Binder design against an actinomycete Asp/Glu/hydantoin racemase

How does a binder grip a surface that offers so little to hold? This site on an Asp/Glu/hydantoin racemase from Actinomycetes is largely helical and rich in alanine and leucine, with a few charged side chains among them. The binder is a 64-residue miniprotein.

Target sequence: MRIGVIRVVTTDDREQLDAHGRVIREELGVDTVSRCLPDQPDGVHDDATFALASAKVADLAARMEREDGVDALLVSCAADPGLALARAAVGVPVVGAGEAAARRALELGSKVGVLDLTTRTPDSVTSVLGPALVAALVPEGVRRTHDLRTDAGLAASVRAAERLVAMGADTLMFACTGMTTIGLAARLTDRVGVPVVDAVRAGARAAVRAAEGAAEGPARG

Starting binder: SITLEEALAAAKEAVEILETFAKNGIFDELELYGPMFTKLLEPPAGEPQYDYYANRMKEIVENR

In silico complex, binder last:
């Protein structure tokens, strides 16, 4: 089995490109191929960069289906840019990290708190959560994933998670994939005592399940 | 093969992308992707919701 990982930032840094694929291989024991969007140097952080990324995802998805022998694709961004277009463009399953995280959170609880690094929770996440969404918070002073590597950033994330639980959340999820490589979900779970869903890990598990379901086929053909 | 629901979701997404390009002055990309989305999303015949999005895509491209 091979999962294609679509990175929504343009990078020539092999470690950055493979960061999510490495987690998937190590934790799920499946093969991965990672590719990034062209001309997306700053990733997705506002409406304009979201639309630019969204326009390019379907083409990269089609290329990976043709060239990389993938059994499913993961759009490894919690904003799920271009997800519907990609699904229309390819025959393999396409999973969005944001959608998958939200669905996993609903499997674990009924009152979901969202931790975000941006001022706006992705529409794909809010659509899935619906009335289960308790609140969405951005940790104080944290705007980028590298801010989370500081003691202040981690402490702010703990405080935001504690606030969401105090507001009634029985499950937390990240609306950002940048937290995967620093293991933030596990750290927060230990501190607040509720499940915390990592978007890349949820996306990967959903992609593996979708690939297994496609291999079985509803009509075997 | 994609369902009608999948086709409608893709058409809606395409319109949202093009609307965002127009709002933000991203006209080179609007000109590039508008025709590409129209070609990708060949409509199911006679579906009013789909025709709405298809017509909206054309309006955005032509009025840039």
């Amino acid at each position: 089995m091979r999962i294609g990982v679509i990175r929504v930032v343009t990078t020539d840094d092999r470690e950055q490109l493979d960061a999510h694929g490495r987690v998937i291989r190590e934790e799920l024991g499946v093969d991965t191929v990672s590719r990034c969007l062209p001309d997306q140097p700053d990733g997705v952080h506002d409406d304009a960069t979201f639309a630019l990324a969204s326009a390019k995802v379907a083409d990269l998805a089609a290329r990976m289906e043709r060239e990389d022998g993938v059994d499913a694709l993961l759009v490894s961004c919690a904003a799920d840019p271009g997800l519907a277009l990609a699904r229309a463009a390819v025959g393999v399953p396409v999973v969005g990290a944001g959608e998958a995280a939200a669905r996993r959170a609903l499997e674990l609880g009924s009152k979901v708190g969202v931790l975000d690094l941006t001022t706006r929770t992705p529409d794909s996440v809010t659509s899935v959560l619906g009335p289960a969404l308790v609140a969405a918070l951005v940790p104080e002073g944290v705007r980028r994933t590298h801010d989370l590597r500081t003691d202040a950033g981690l402490a702010a994330s703990v405080r935001a998670a504690e606030r969401l639980v105090a507001m009634g959340a029985d499950t937390l999820m990240f609306a950002c994939t940048g937290m995967t490589t620093i293991g933030l979900a596990a750290r927060l779970t230990d501190r607040v005592g509720v499940p915390v869903v990592d978007a890349v890990r949820a996306g990967a598990r959903a992609a593996v399940r979708a690939a297994e379901g496609a291999a079985e086929g509803p009509a075997r053909g | 093969s994609i369902t009608l629901e999948e086709a409608l979701a893709a058409a809606k997404e395409a319109v949202e992308i093009l609307e965002t390009f127009a709002k933000n002055g991203i006209f080179d990309e609007l000109e590039l992707y508008g025709p590409m989305f129209t070609k990708l999303l060949e409509p199911p015949a006679g579906e009013p919701q789909y025709d709405y999005y298809a017509n909206r895509m054309k309006e955005i491209v032509e009025n840039r």

All structures and binding effects here are computed, and none has been tested by experiment. Each design alters the parent, meaning the best binder so far, and is compared with it.

Q: Binder Glu13, in helix 1, lies against target Gly82, Ala84 and Leu85 and hydrogen-bonds to the backbone of Leu83, Ala84 and Leu85. What does p.Glu13Arg do?

A: The modelled interaction gets much weaker, and no reliable placement emerges. Glutamate can accept hydrogen bonds from backbone NH groups at the start of a helix; arginine, a donor, probably cannot substitute.

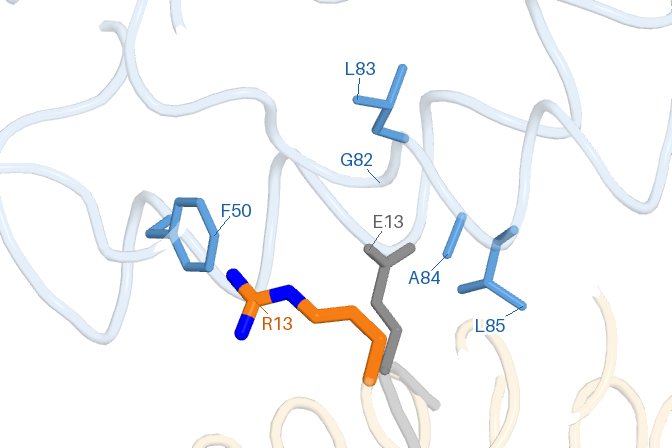
p.Glu13Arg overlaid on the parent's pose near target Gly82 to Leu85, with the old side chain gray, the new one orange and target residues blue. In every panel, a dashed line is a polar contact in that particular model; the text goes by what most predictions agree on, which may be fewer bonds.

Q: Binder Met36, in helix 2, has no lasting contact with the target. How does p.Met36Lys fare?

A: It is a better predicted binder and becomes the parent. Lys36 forms a salt bridge with target Asp59, which likely explains the gain.

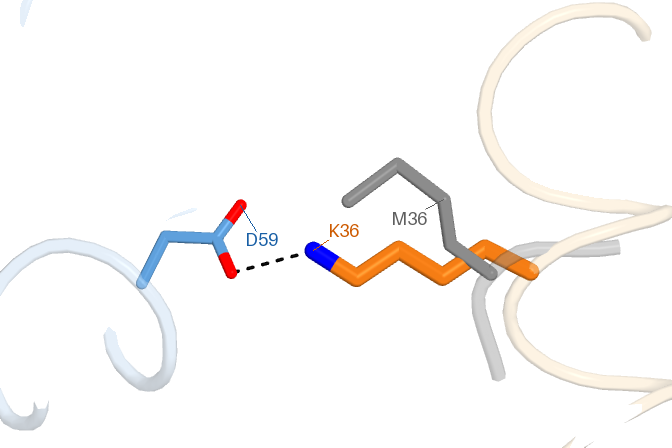
p.Met36Lys beside target Asp59.

Q: Binder Ala10, in helix 1, touches target Leu85, and Tyr33, in helix 2, rests on target Ala55. What follows from p.Ala10Phe + p.Tyr33Val?

A: The calculation strongly disfavors the pair. Phe10 reaches target Leu85 and Ala88, but Val33 only grazes Ala55, and binder Ile2 and Ile17 lose target Ala88 and Ala55, respectively. Crowding at 10 or lost coverage at 33 could be responsible.

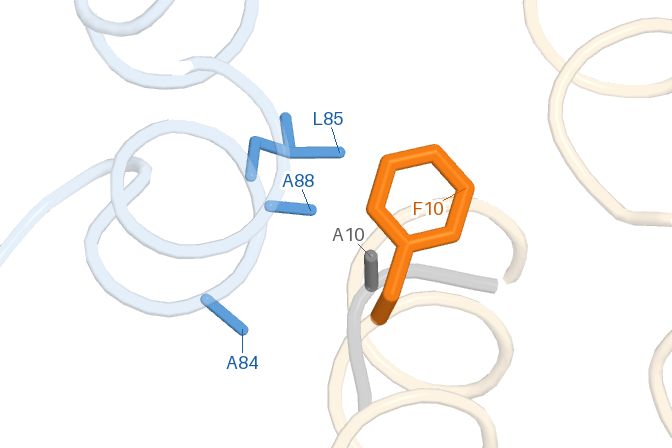
p.Ala10Phe with target Ala84, Leu85 and Ala88.

Q: Binder Glu29, in helix 2, leans on target Leu52. Does p.Glu29Asp matter?

A: It gives a far poorer predicted binder, with no dependable docking position. Aspartate keeps the charge but suits helices less well, which may contribute; the contacts do not explain so large a drop.

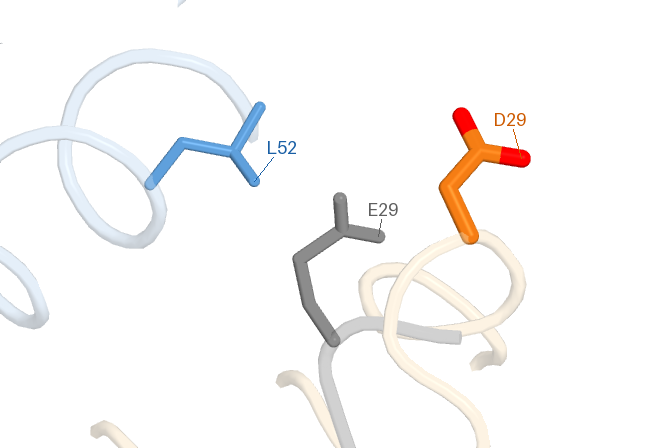
p.Glu29Asp superimposed on the parent's pose beside target Leu52.

Q: Binder Ile17, in helix 1, fits against target Ala51, Ser54 and Ala55. What about p.Ile17Gln?

A: The modelled interaction weakens sharply, and the binder's placement becomes uncertain. Burying a polar amide against this mostly nonpolar patch is probably costly.

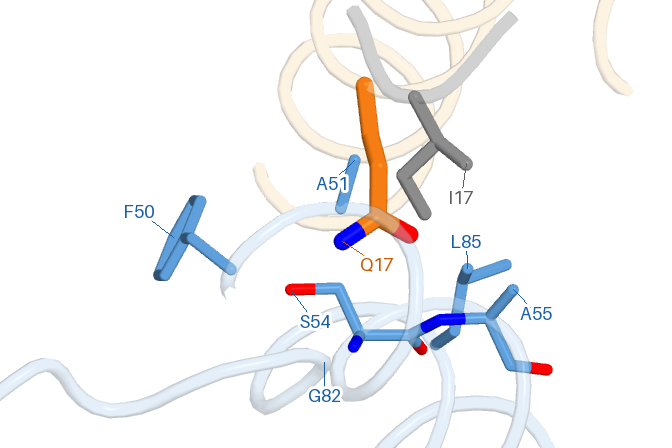
p.Ile17Gln overlaid on the parent's pose near target Ala51, Ser54 and Ala55.

Q: Binder Tyr33 covers target Ala55. What happens with p.Tyr33Arg?

A: This design is heavily disfavored by the calculation. Arg33 holds no consistent target contact, suggesting that a flexible, charged chain replaces the broad tyrosine ring poorly.

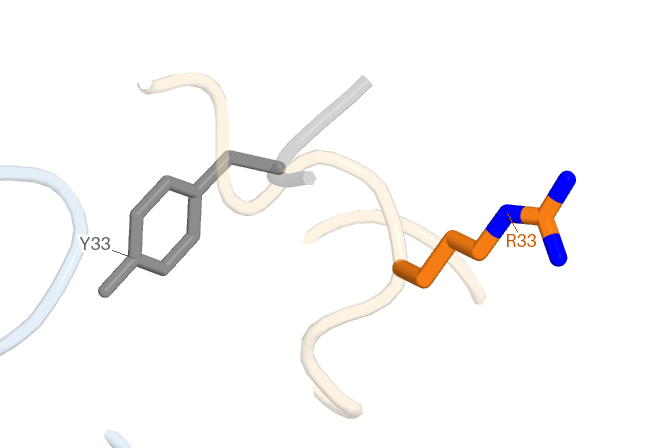
p.Tyr33Arg with the parent laid onto the new pose and no target residue close enough to draw.

Q: Binder Pro44, in helix 2, makes no regular contact with the target. What is the effect of p.Pro44Phe?

A: The modelled interaction gets stronger, and this becomes the parent. Phe44 makes no regular contact either, but binder Ala10, Ala14 and Leu40 gain contacts with target Ala84, Leu85 and Ala89, respectively. The effect is presumably indirect, perhaps a shift in how the binder's helices sit.

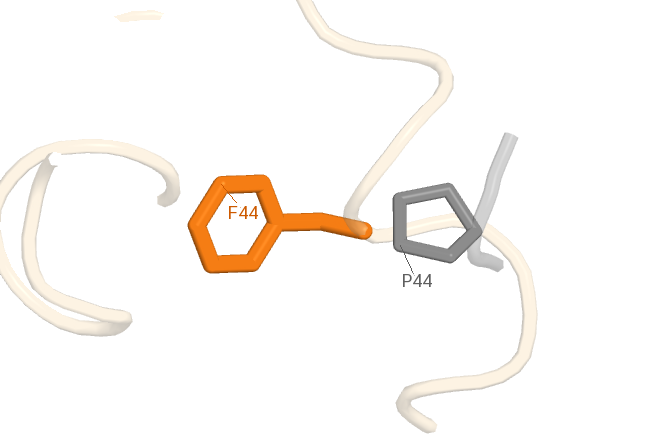
p.Pro44Phe, with no target residue near enough to show.

Q: Binder Glu13 bonds to the target backbone, while Leu40, in helix 2, meets target Ala88 and Ala89. How does p.Glu13Phe + p.Leu40Ile compare?

A: It is a poorer predicted binder. Ile40 keeps the same partners, and Phe13 contacts target Phe50, Ser54, Gly82 and Leu85 but loses the hydrogen bonds. Binder Ile2 gains a contact, while Ala10, Ile17 and Asn24 lose some. The missing bonds are a plausible cause, though neither change is isolated.

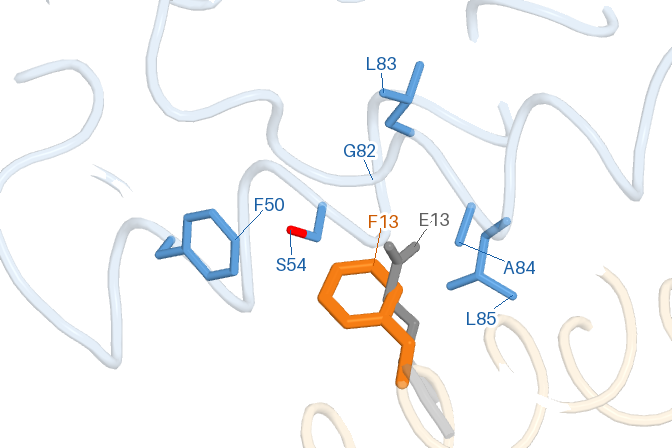
p.Glu13Phe among target Phe50, Ser54 and Gly82 to Leu85.

Q: Binder Glu13 has its backbone bonds, and Leu41, in helix 2, just brushes target Ala88. What does p.Glu13Arg + p.Leu41Met give?

A: Predicted binding is much weaker. Arg13 scarcely reaches target Ala84, Met41 skims Leu85, and binder Ala14 and Asn24 lose contacts. Since p.Glu13Arg alone was also strongly disfavored, it is the likely cause.

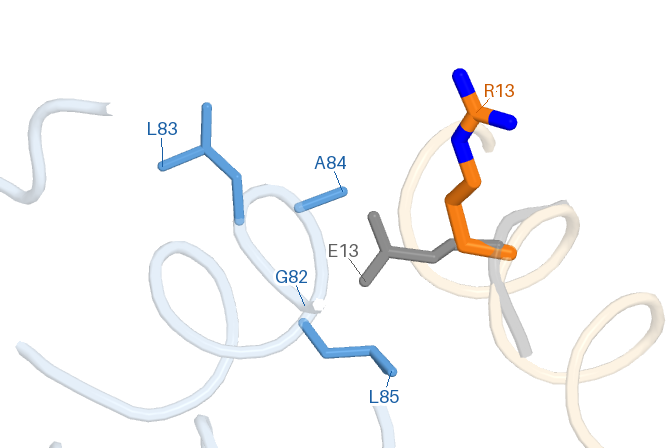
p.Glu13Arg beside target Gly82 to Leu85.

Q: Binder Tyr33 sits on target Ala55, and Lys36 pairs with target Asp59. What comes of p.Tyr33His + p.Lys36Asp?

A: The calculation disfavors this design by a wide margin. His33 instead hydrogen-bonds to target Asp39 and touches Lys56, and the salt bridge disappears. Asp36 may be repelled by target Asp59, but the changes' shares cannot be separated.

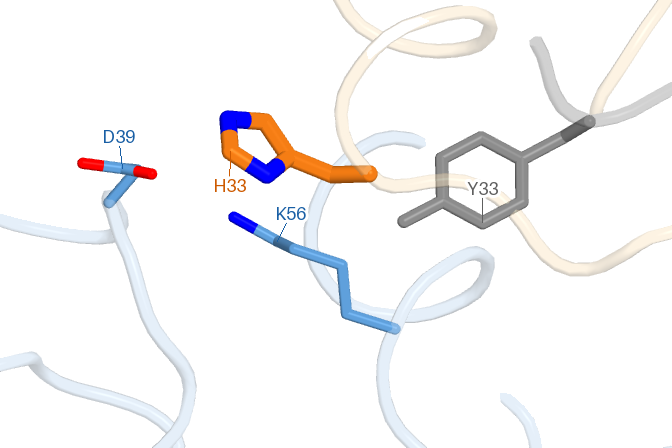
p.Tyr33His near target Asp39 and Lys56, with the parent laid onto the new pose.

Q: Binder Phe37, in helix 2, spans target Ala55 and Leu85. How does p.Phe37Leu do?

A: The modelled interaction gets weaker. Leu37 keeps only target Leu85; binder Tyr33 picks up target Lys56, but Ala14 and Ile26 lose contacts. Leucine seems too small to bridge the two target helices.

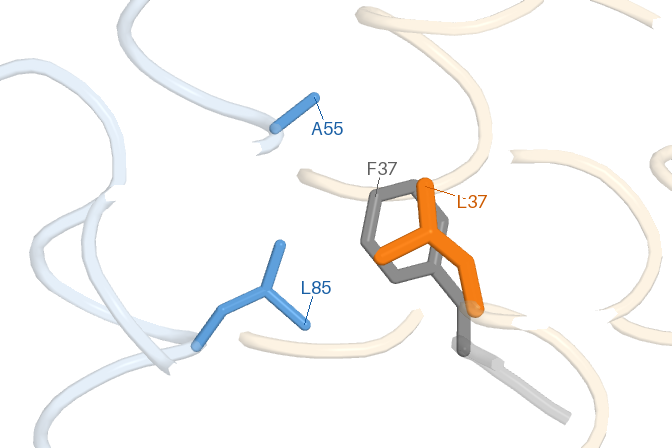
p.Phe37Leu with target Ala55 and Leu85.

Q: Binder Asn24, in helix 1, touches target Ala48, and Lys36 pairs with target Asp59. What about p.Asn24Val + p.Lys36Phe?

A: The result is a poorer predicted binder. Val24 hardly meets target Ala48, and Phe36 finds no stable partner. Losing the salt bridge probably matters, although valine may contribute.

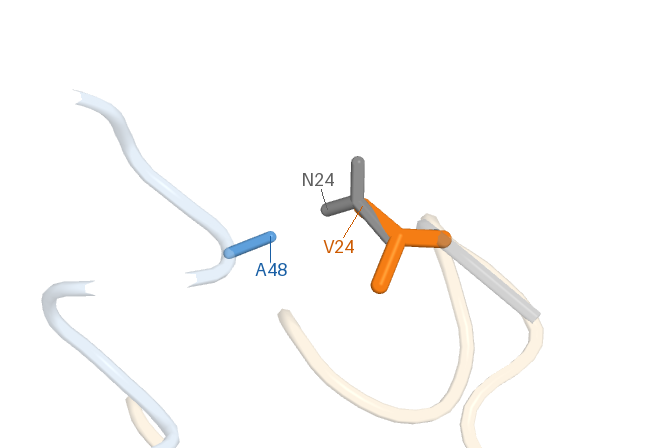
p.Asn24Val beside target Ala48.

Q: Binder Glu29 rests against target Leu52. What does p.Glu29Ser do?

A: Predicted binding is about unchanged, so the parent stays. Ser29 only grazes target Leu52, and binder Asn24 loses target Ala48. Apparently neither length nor negative charge is essential here, leaving the aspartate result unexplained.

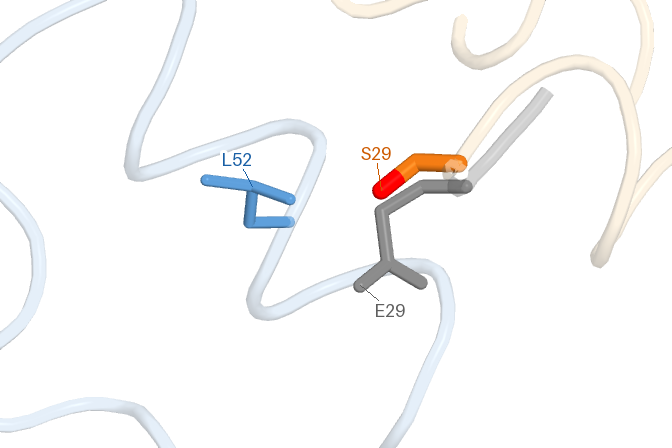
p.Glu29Ser beside target Leu52.

Q: Binder Ile17 contacts target Ala51, Ser54 and Ala55. How does p.Ile17Val compare?

A: The calculation rates it level with the parent, which is retained. Val17 keeps only target Ala51. Binder Tyr33 gains a hydrogen bond to target Asp59, while Glu13 loses its bond to target Leu83 and Ala14 leaves target Leu85. Nonpolar character seems more important at 17 than exact size.

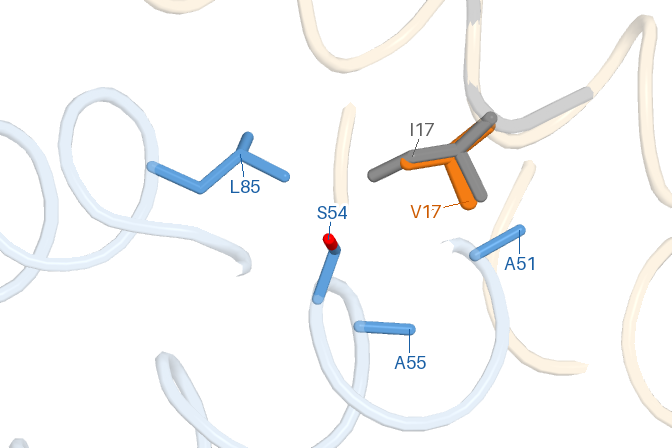
p.Ile17Val with target Ala51, Ser54, Ala55 and Leu85.

Q: Binder Glu13 hydrogen-bonds to the backbone of target Leu83, Ala84 and Leu85. What follows from p.Glu13Gln?

A: The modelled interaction holds roughly steady, and the parent stands. Gln13 preserves the packing and the bonds to target Ala84 and Leu85, though binder Ala14 and Asn24 lose contacts. A well-placed acceptor evidently matters more than charge.

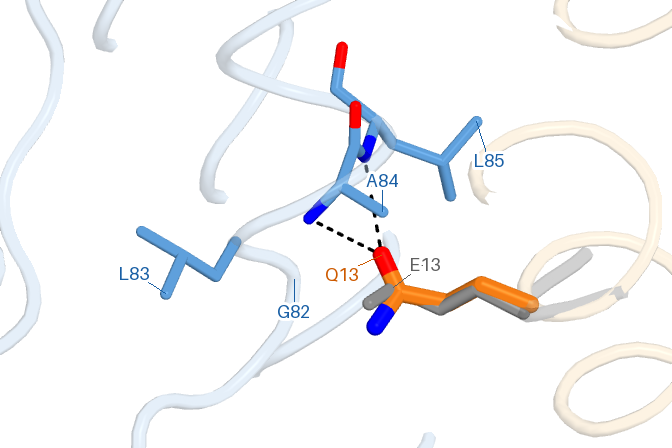
p.Glu13Gln beside target Gly82 to Leu85.

Q: Binder Ala10 lies against target Ala84 and Leu85. What is the effect of p.Ala10Trp?

A: It is disfavored by the calculation. Trp10 contacts target Ala84 and Ala88 but not Leu85, while binder Ile2 and Leu40 lose target Ala88 and Ala89, respectively. The bulky ring may prop the surfaces apart.

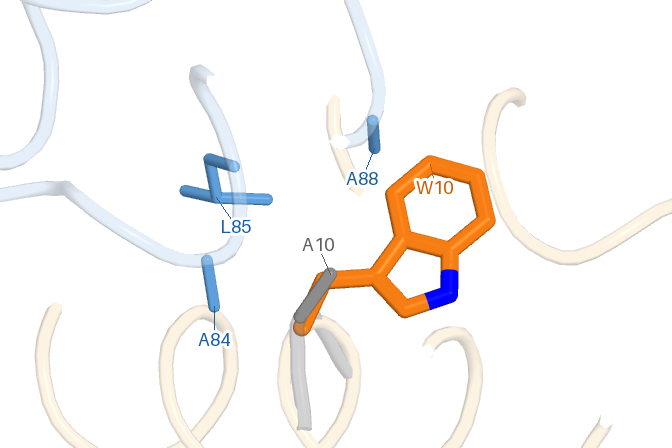
p.Ala10Trp with target Ala84, Leu85 and Ala88.

Q: Binder Glu29 borders target Leu52. What happens with p.Glu29Arg?

A: It is neither a better nor a poorer predicted binder, and is not kept. Arg29 still touches target Leu52, although binder Asn24 and Ile26 lose contacts. This position appears to accept either charge on a long side chain.

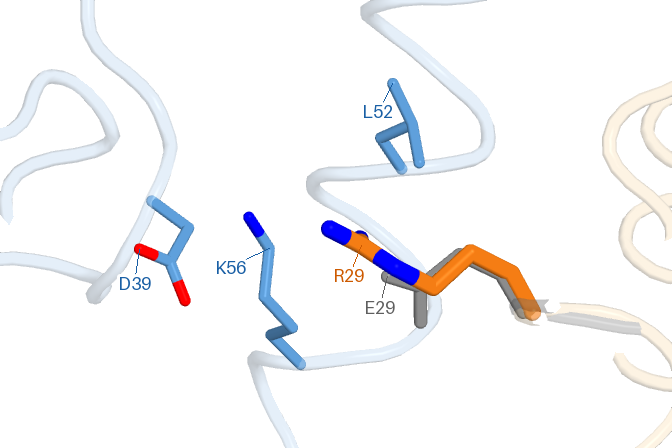
p.Glu29Arg with target Asp39, Leu52 and Lys56.

Q: Binder Phe27 and Gly34, both in helix 2, have no persistent target contacts. How does p.Phe27Tyr + p.Gly34Ser fare?

A: The modelled interaction gets stronger, and both changes are kept. Neither new residue engages the target steadily, so contacts do not explain the gain. Replacing glycine might stabilize the helix, but neither change can be credited alone.

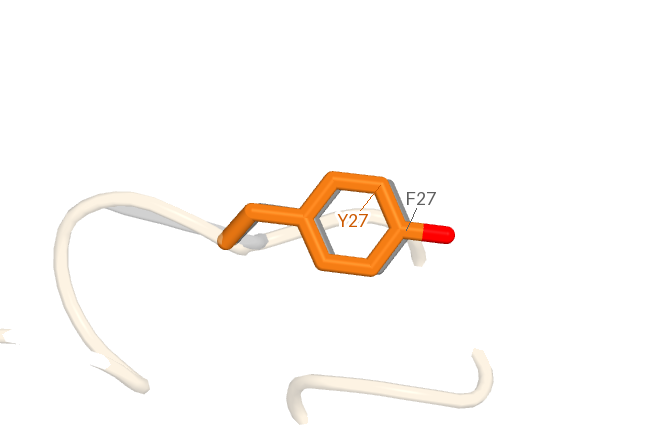
p.Phe27Tyr, with no target residue within drawing range.

The best design overall carries p.Phe27Tyr + p.Gly34Ser + p.Met36Lys + p.Pro44Phe. It is a far better predicted binder than the start, with a confidently modelled interface.

Final binder: SITLEEALAAAKEAVEILETFAKNGIYDELELYSPKFTKLLEPFAGEPQYDYYANRMKEIVENR

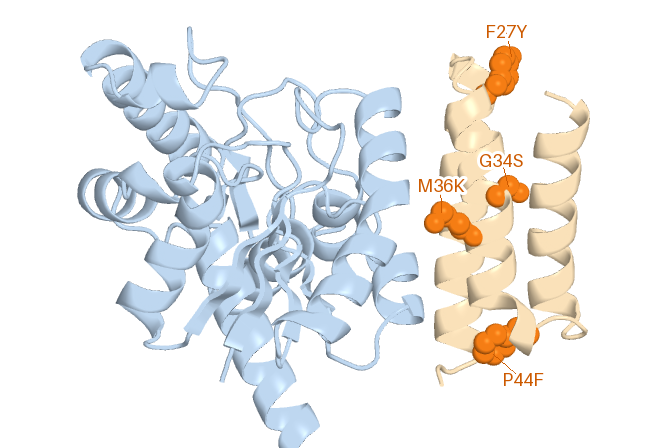
The final complex, with the target pale blue, the binder pale orange and side chains that differ from the start as orange spheres.

What does this target want? The predictions favor a close nonpolar fit secured by polar anchors. Binder position 13 needs an acceptor, glutamate or glutamine, for the backbone around target Ala84 and Leu85, and position 36 does best with lysine facing target Asp59. Between them, the calculation prefers small alanine at 10, isoleucine or valine at 17, tyrosine at 33 and phenylalanine at 37. Binder Ile2, Ala14, Thr20, Phe21, Ile26 and Leu40 complete the packing, though none was changed alone. Away from the interface, Phe44 and the Tyr27 and Ser34 pair are also favored.

The predictions argue against arginine at 13 or 33, glutamine at 17, a bulky ring at 10, leucine at 37, and giving up the salt bridge. Position 29 tolerates serine or arginine in the models, but aspartate is best avoided.